Interviewer: The target is competence protein TfoX from Hyphomicrobiales, possibly a single domain of it: MTDTIEDLPNLGPYIAKRLAEIGVRSADGLRAMGAVEAYARLKFQFGRGVTLNALWAMDAALSGIDWRHLTDERKHKLKMLLAARSSSS

The starting nanobody, numbered sequentially rather than by an antibody scheme, is: DVQLVESGGGLVQAGGSLGLSCAASGTTIRNAIMGWYRQAPGKQREMVATSITPDNTFYADSAKGRFTISRDNAKNTVYLQMNSLKPEDTAVYYCNYIRLATLSGFIEYWGQGTQVTVSS

The predicted pose of the binder on its target:
Amino acid sequence: MTDTIEDLPNLGPYIAKRLAEIGVRSADGLRAMGAVEAYARLKFQFGRGVTLNALWAMDAALSGIDWRHLTDERKHKLKMLLAARSSSS
Amino acid sequence: DVQLVESGGGLVQAGGSLGLSCAASGTTIRNAIMGWYRQAPGKQREMVATSITPDNTFYADSAKGRFTISRDNAKNTVYLQMNSLKPEDTAVYYCNYIRLATLSGFIEYWGQGTQVTVSS
Repeated sequence: MTDTIEDLPNLGPYIAKRLAEIGVRSADGLRAMGAVEAYARLKFQFGRGVTLNALWAMDAALSGIDWRHLTDERKHKLKMLLAARSSSS
Repeated sequence: DVQLVESGGGLVQAGGSLGLSCAASGTTIRNAIMGWYRQAPGKQREMVATSITPDNTFYADSAKGRFTISRDNAKNTVYLQMNSLKPEDTAVYYCNYIRLATLSGFIEYWGQGTQVTVSS
């Protein structure tokens, strides 16, 4: 049984379409990749059309929380993880 | 069983210095982002310093120029050197460990904290 991206909170058809274009078609697929990796691939593929709001939305959706409740602390950690991903290549 | 154990806290007069240590067990810090956070009574916890790698660090504005985060991967330990301490630095200081994970965005561990008290 597979949940769609749109079944996740705060993720609508627009982001679901973009995730499908990078090969992420299910909620389980997004959970397996994680919000940081998914954001990095979306940003690489779509450039300026992908902002940090997408990272916040995906992280909140996977964590089962309201994106408005993401703390500055959690946002800092997500940005640091994104930076570490880029430098470890 | 991952543990982060902070040490080095205590009472110090304003203008003084204090060095904190955080020893990790049950995991390696080599591939982790290590951080120091603090929480004063009645306040939200705040980031003080973050080490992405030994050479890539980030500081809160309140800590810049006074605090230095460093790590020794061979000893599996991260440090916070605090100089020019102020009463406003009084807080419980926590060691933080994060790294990327597939099923929750990232894996995170916290230490139990060490008290730093700066008297005027």

Designer: All structures and binding effects here are computed, and only experiments could confirm them.

Interviewer: What does L100→V do in the binder's CDR3 loop?

Designer: It is expected to hurt badly. Leucine rests against the target's V36 and L81, while the valine candidate cannot be placed reliably. Valine is shorter and branches nearer the backbone, which may spoil the fit.

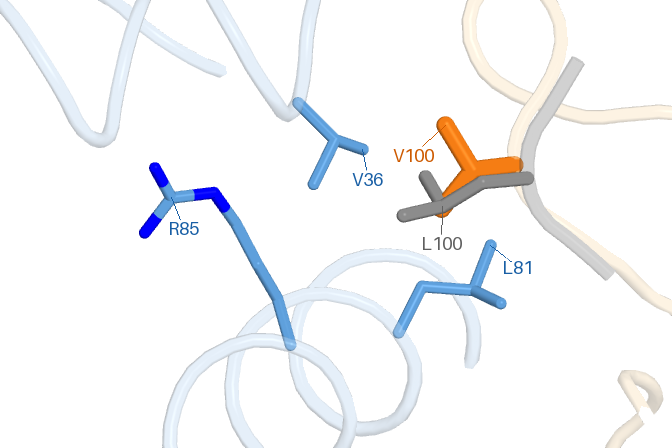
L100→V beside target V36, L81 and R85, with the old side chain gray, the new one orange and target residues blue. In every panel, a dashed line is a polar contact in that particular model; only those that persist from model to model count as bonds in the text.

Interviewer: And T102→S, in the same loop?

Designer: The modelled interaction gets much weaker. Threonine only grazes target R31, A32 and M33, yet removing its methyl group leaves the binding mode uncertain. Such light contacts don't explain the loss.

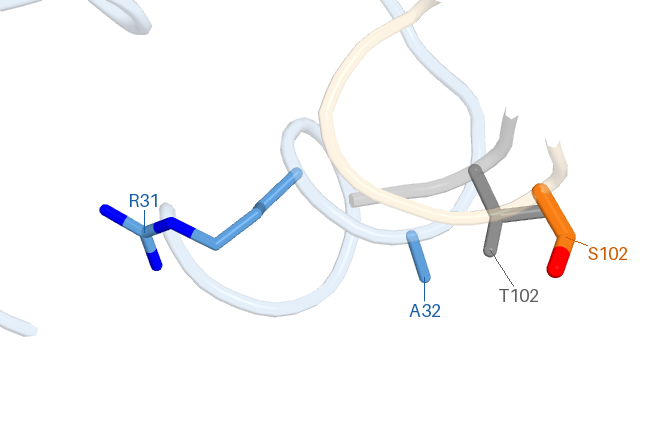
T102→S near target R31 and A32.

Interviewer: What about I98→F, earlier in CDR3?

Designer: That is predicted to be strongly deleterious. Isoleucine sits against target K77 and L81, and no convincing complex emerges with phenylalanine. The rigid ring may be too bulky for that space.

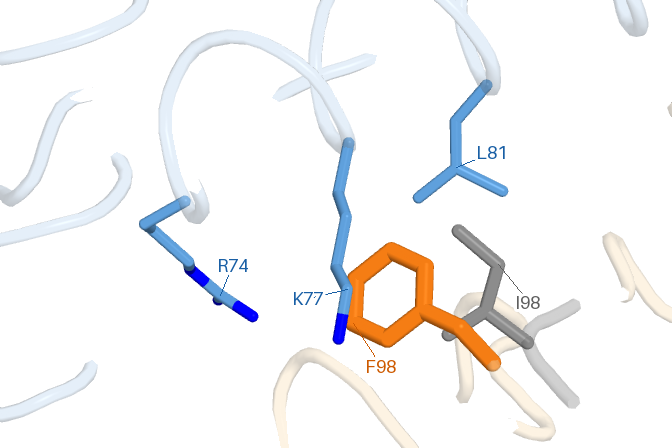
I98→F with target R74, K77 and L81.

Interviewer: How does T50→S in CDR2 fare?

Designer: It is expected to hurt a great deal. Threonine both hydrogen-bonds to target H76 and leans on M80. Serine keeps the hydroxyl but gives no dependable placement, suggesting that the methyl group supplies packing or orients the bond.

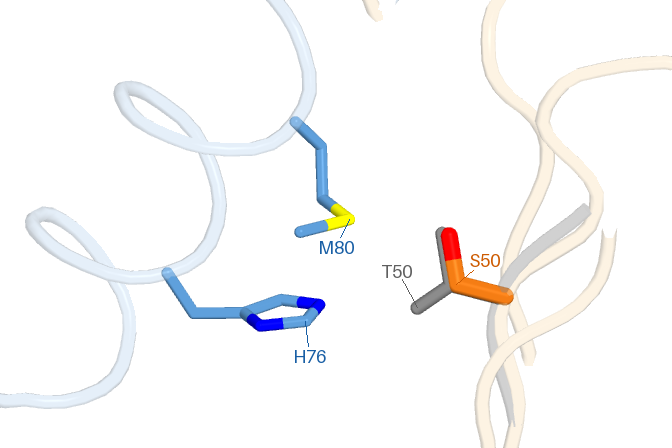
T50→S overlaid on the parent's pose, with target H76 and M80.

Interviewer: Back in CDR3, what about L100→N?

Designer: It is predicted to be neutral, so the starting design remains the parent. Asparagine still meets target V36 and L81. Elsewhere, binder L103 gains a backbone hydrogen bond with target R31, while binder M47 and T50 lose their contacts with target H76. Position 100 apparently tolerates a polar side chain shaped like leucine.

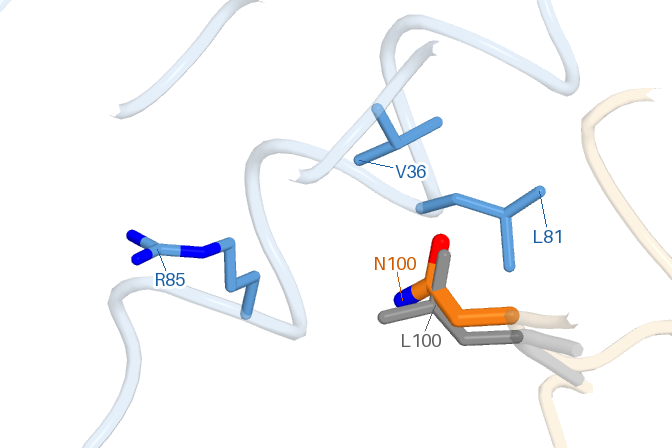
L100→N beside target V36, L81 and R85.

Interviewer: What if T102→Y and E108→N are combined in CDR3?

Designer: The modelled interaction weakens sharply, with no trustworthy docking. In the parent, T102 skims target R31 to M33, and E108 forms a salt bridge with target K77. Added bulk or lost charge could each be responsible.

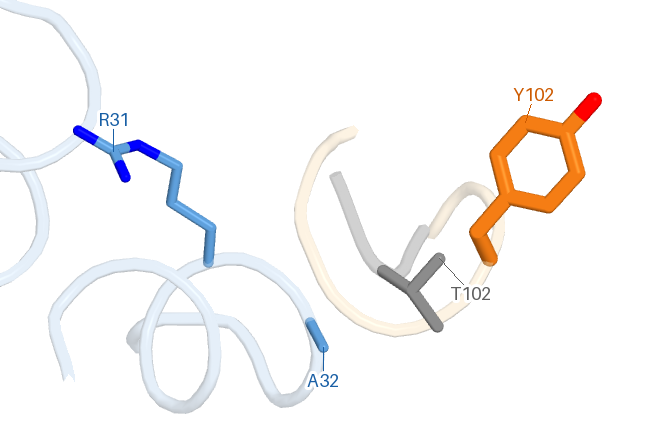
T102→Y overlaid on the parent's pose, near target R31 and A32.

Interviewer: And G105→R with E108→D, also in CDR3?

Designer: This pair is expected to help, and it becomes the parent. Aspartate keeps the salt bridge to target K77 and nestles against that lysine, without glutamate's closeness to the negative target E73. Binder R45 also no longer sits near the like charge of K77. Less repulsion is a plausible reason. Position 105 makes no lasting contact before or after, though its contribution can't be separated out.

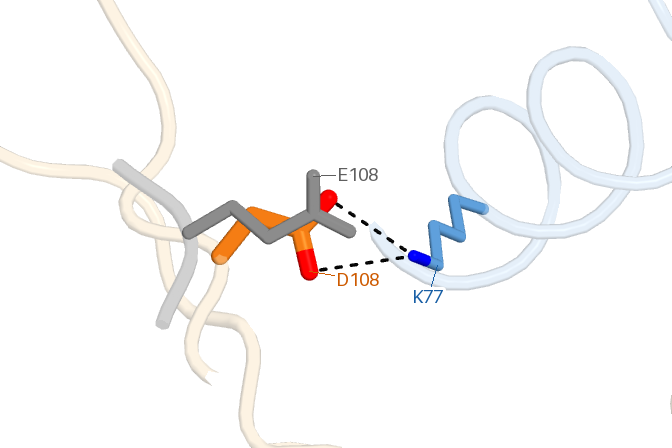
E108→D with target K77.

Interviewer: How do the CDR3 edits I98→Y and L100→F compare with that parent?

Designer: Together they are predicted to be highly deleterious. Both original residues touch target L81, and I98 also meets target K77. With two rings there, the binder's placement is unresolved, perhaps through crowding.

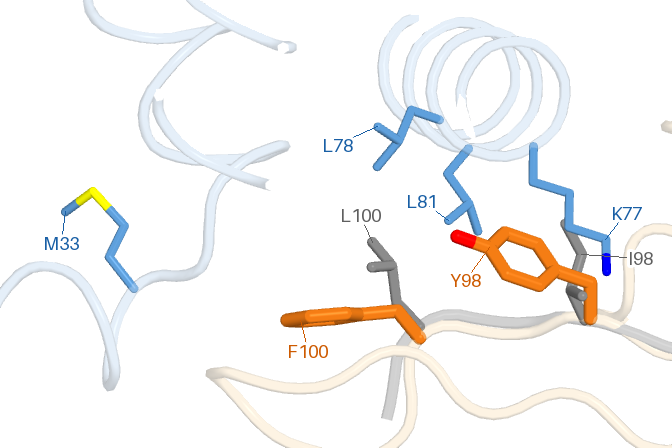
I98→Y and L100→F overlaid on the parent's pose, with target M33, K77, L78 and L81.

Interviewer: What does S104→K do in that loop?

Designer: It is expected to hurt severely. Serine just brushes target R31 through G34, and the lysine candidate has no clear binding mode. A long, positive side chain might be repelled by R31, but that is conjecture.

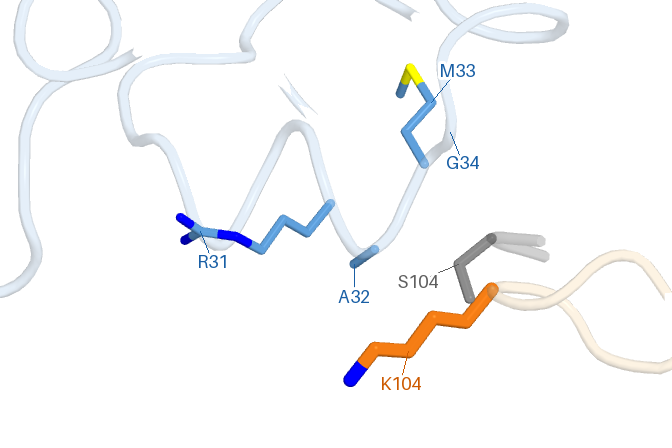
S104→K overlaid on the parent's pose, beside target R31, A32, M33 and G34.

Interviewer: What about I33→P in CDR1 with F58→Y in CDR2?

Designer: The modelled interaction gets weaker. Isoleucine covers target M80, L81 and A84, whereas proline misses L81. The ring at binder position 58 meanwhile shifts from target M80 to H76. Either edit could cost hydrophobic contact with this helix.

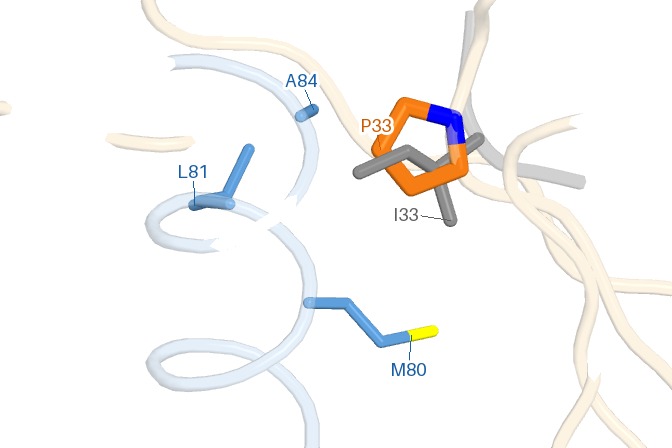
I33→P against target M80, L81 and A84.

Interviewer: And F106→E in CDR3?

Designer: That is predicted to be beneficial, and it is carried forward. Phenylalanine lies against target R74, K77 and L81. Glutamate keeps the L81 contact and forms a salt bridge with R74, so an acid seems to suit this positively charged patch better than a ring. Nearby, binder L103 now reaches target E37, and binder S104 hydrogen-bonds to the backbone of target A32.

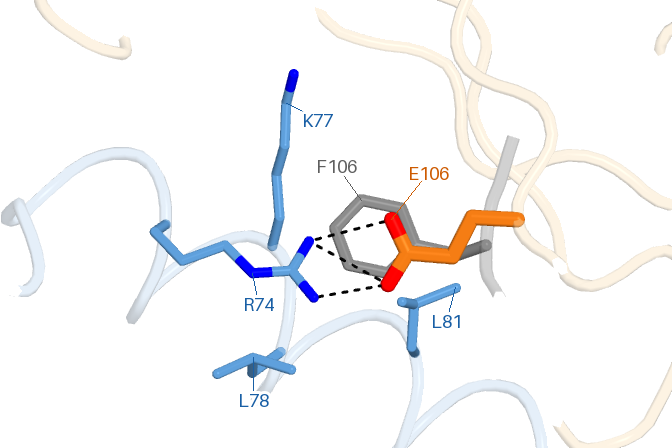
F106→E among target R74, K77, L78 and L81.

Interviewer: How does L100→I fare on this parent?

Designer: The modelled interaction becomes far weaker. Leucine now only grazes target L81, while isoleucine meets both V36 and L81. Binder S104 gains a hydrogen bond to the backbone of target M33, and binder L103 loses target E37. These contacts hardly explain the drop. Like valine, isoleucine branches at its beta carbon, which may strain the loop.

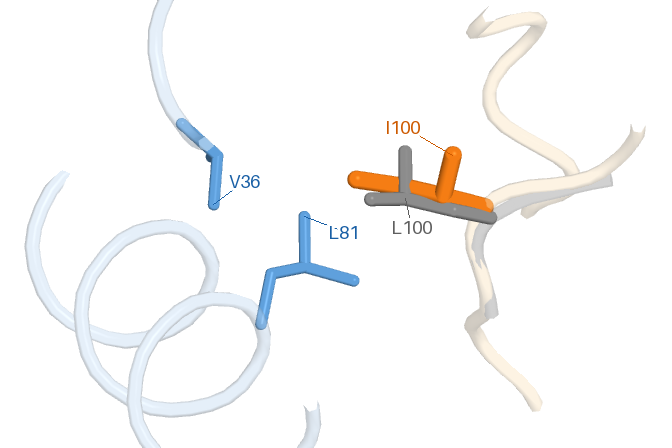
L100→I beside target V36 and L81.

Interviewer: What happens with F58→Y in CDR2 plus I98→E in CDR3?

Designer: They are expected to hurt greatly, and no reliable complex emerges. The parent's F58 touches target M80, and its I98 touches K77 and L81. Burying a charge beside L81 may cost more than the lysine can repay, although the tyrosine could also contribute.

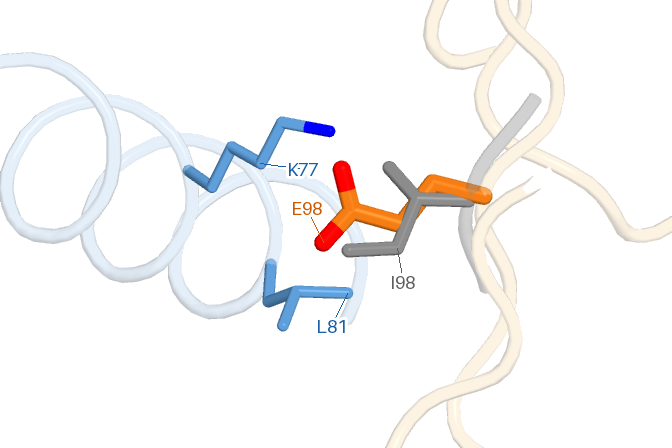
I98→E with target K77 and L81.

Interviewer: And L100→N with S104→T, both in CDR3?

Designer: This candidate is predicted to be deleterious. Asparagine engages target L81 more closely than leucine and hydrogen-bonds to its backbone. However, threonine loses serine's bond to target A32 and merely skims R31, while binder L103 loses target E37. Since L100→N is neutral on an earlier parent, threonine is the likelier cause.

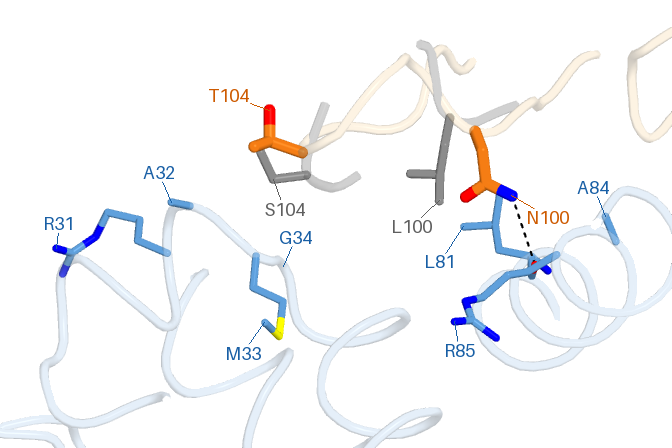
L100→N and S104→T with target R31 through G34, L81, A84 and R85.

Interviewer: What about I98→V and S104→G in the same loop?

Designer: The modelled interaction is much weaker, and the binder's position becomes uncertain. Valine offers less surface to target K77 and L81, while glycine removes the side chain beside target A32 and may loosen the loop. Either could matter.

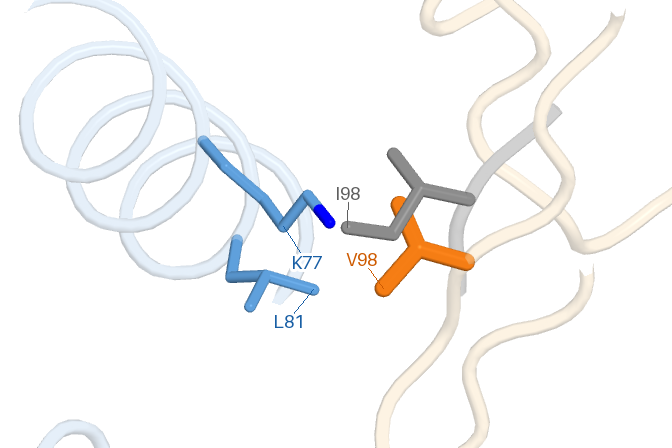
I98→V beside target K77 and L81.

Interviewer: How about I98→L with L103→Y, again in CDR3?

Designer: These are expected to help, and both enter the parent. Leucine preserves the contacts with target K77 and L81. At 103, tyrosine keeps the contact with target E37 and adds M33, and aromatic rings often pair well with methionine. That broader coverage may explain the gain, but neither edit appears alone.

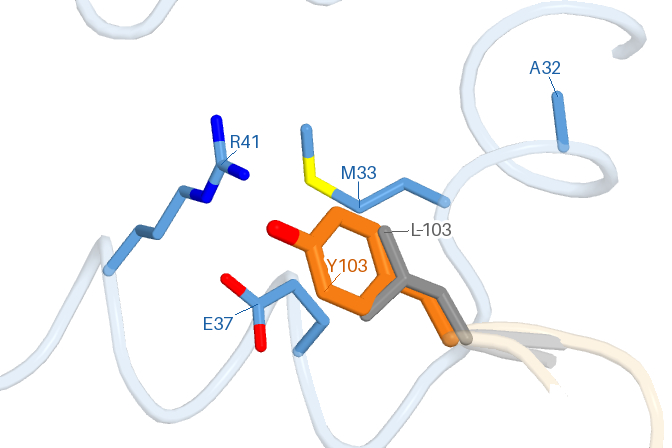
L103→Y with target A32, M33, E37 and R41.

Interviewer: What do T28→S in CDR1 and S104→Y in CDR3 do?

Designer: They are predicted to be neutral, so the parent stays. Neither residue at 28 makes lasting contact. Y104 gives up serine's bond to target A32, meets M33 and E37, and hydrogen-bonds to R41. But binder Y103 loses those same M33 and E37 contacts, so one tyrosine seems simply to replace the other.

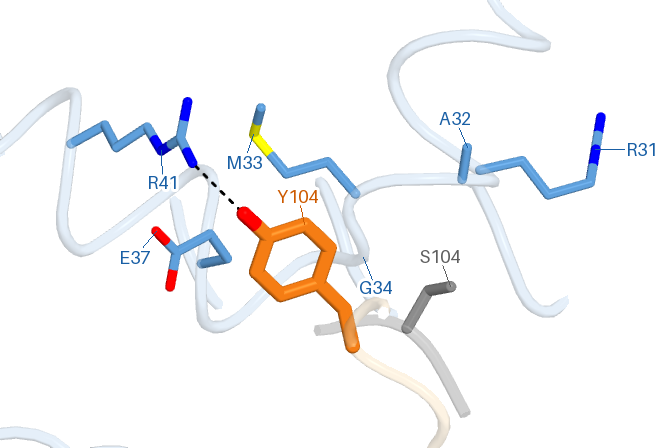
S104→Y near target R31 through G34, E37 and R41.

Interviewer: And I52→V with F58→K in CDR2?

Designer: That pair is expected to hurt badly, leaving no credible placement. The parent's I52 covers target M80, A83 and A84, and its F58 also rests on M80. Shrinking one and charging the other probably uncovers this hydrophobic surface.

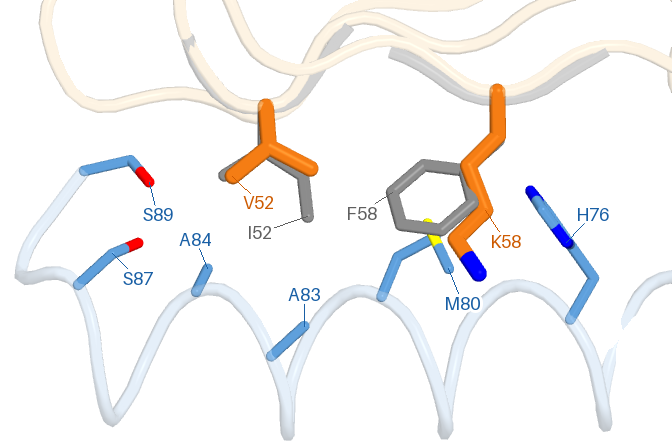
I52→V and F58→K overlaid on the parent's pose, with target H76, M80, A83 and A84.

Interviewer: Which design comes out best overall?

Designer: The one carrying I98→L, L103→Y, G105→R, F106→E and E108→D, whose modelled interaction is far stronger than the starting design's. Its interface is confidently predicted, and its sequence is: DVQLVESGGGLVQAGGSLGLSCAASGTTIRNAIMGWYRQAPGKQREMVATSITPDNTFYADSAKGRFTISRDNAKNTVYLQMNSLKPEDTAVYYCNYLRLATYSREIDYWGQGTQVTVSS

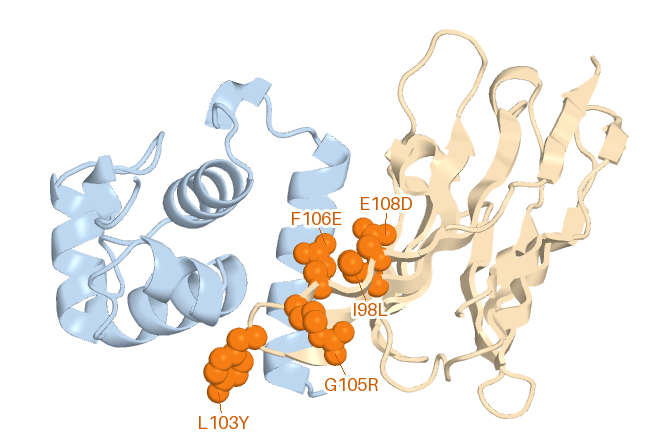
The whole final complex, with the target pale blue, the binder pale orange and side chains that differ from the start as orange spheres.

Interviewer: So what does this target want from a binder?

Designer: The predictions favor hydrophobic cover for the target helix bearing M80, L81 and A84, supplied by binder I33, I52, F58, L98 and L100. Binder T50 adds both packing and a hydrogen bond to target H76. Along the helix's charged stretch, they favor opposite charges, with binder R45, E106 and D108 pairing with target E73, R74 and K77 respectively. On the neighboring surface, the favored design sets an aromatic Y103 against target M33 and E37, and a small, polar S104 against the backbone of target A32.

They disfavor beta-branched residues at binder position 100, phenylalanine at 98, lysine at 104, and trimming threonine to serine at 50 or 102. Paired edits also suggest, less directly, keeping 98 aliphatic and leucine-sized, and preserving the hydrophobic side chains at 33, 52 and 58. Shape appears to matter as much as chemical class, since even conservative edits can carry a large predicted cost.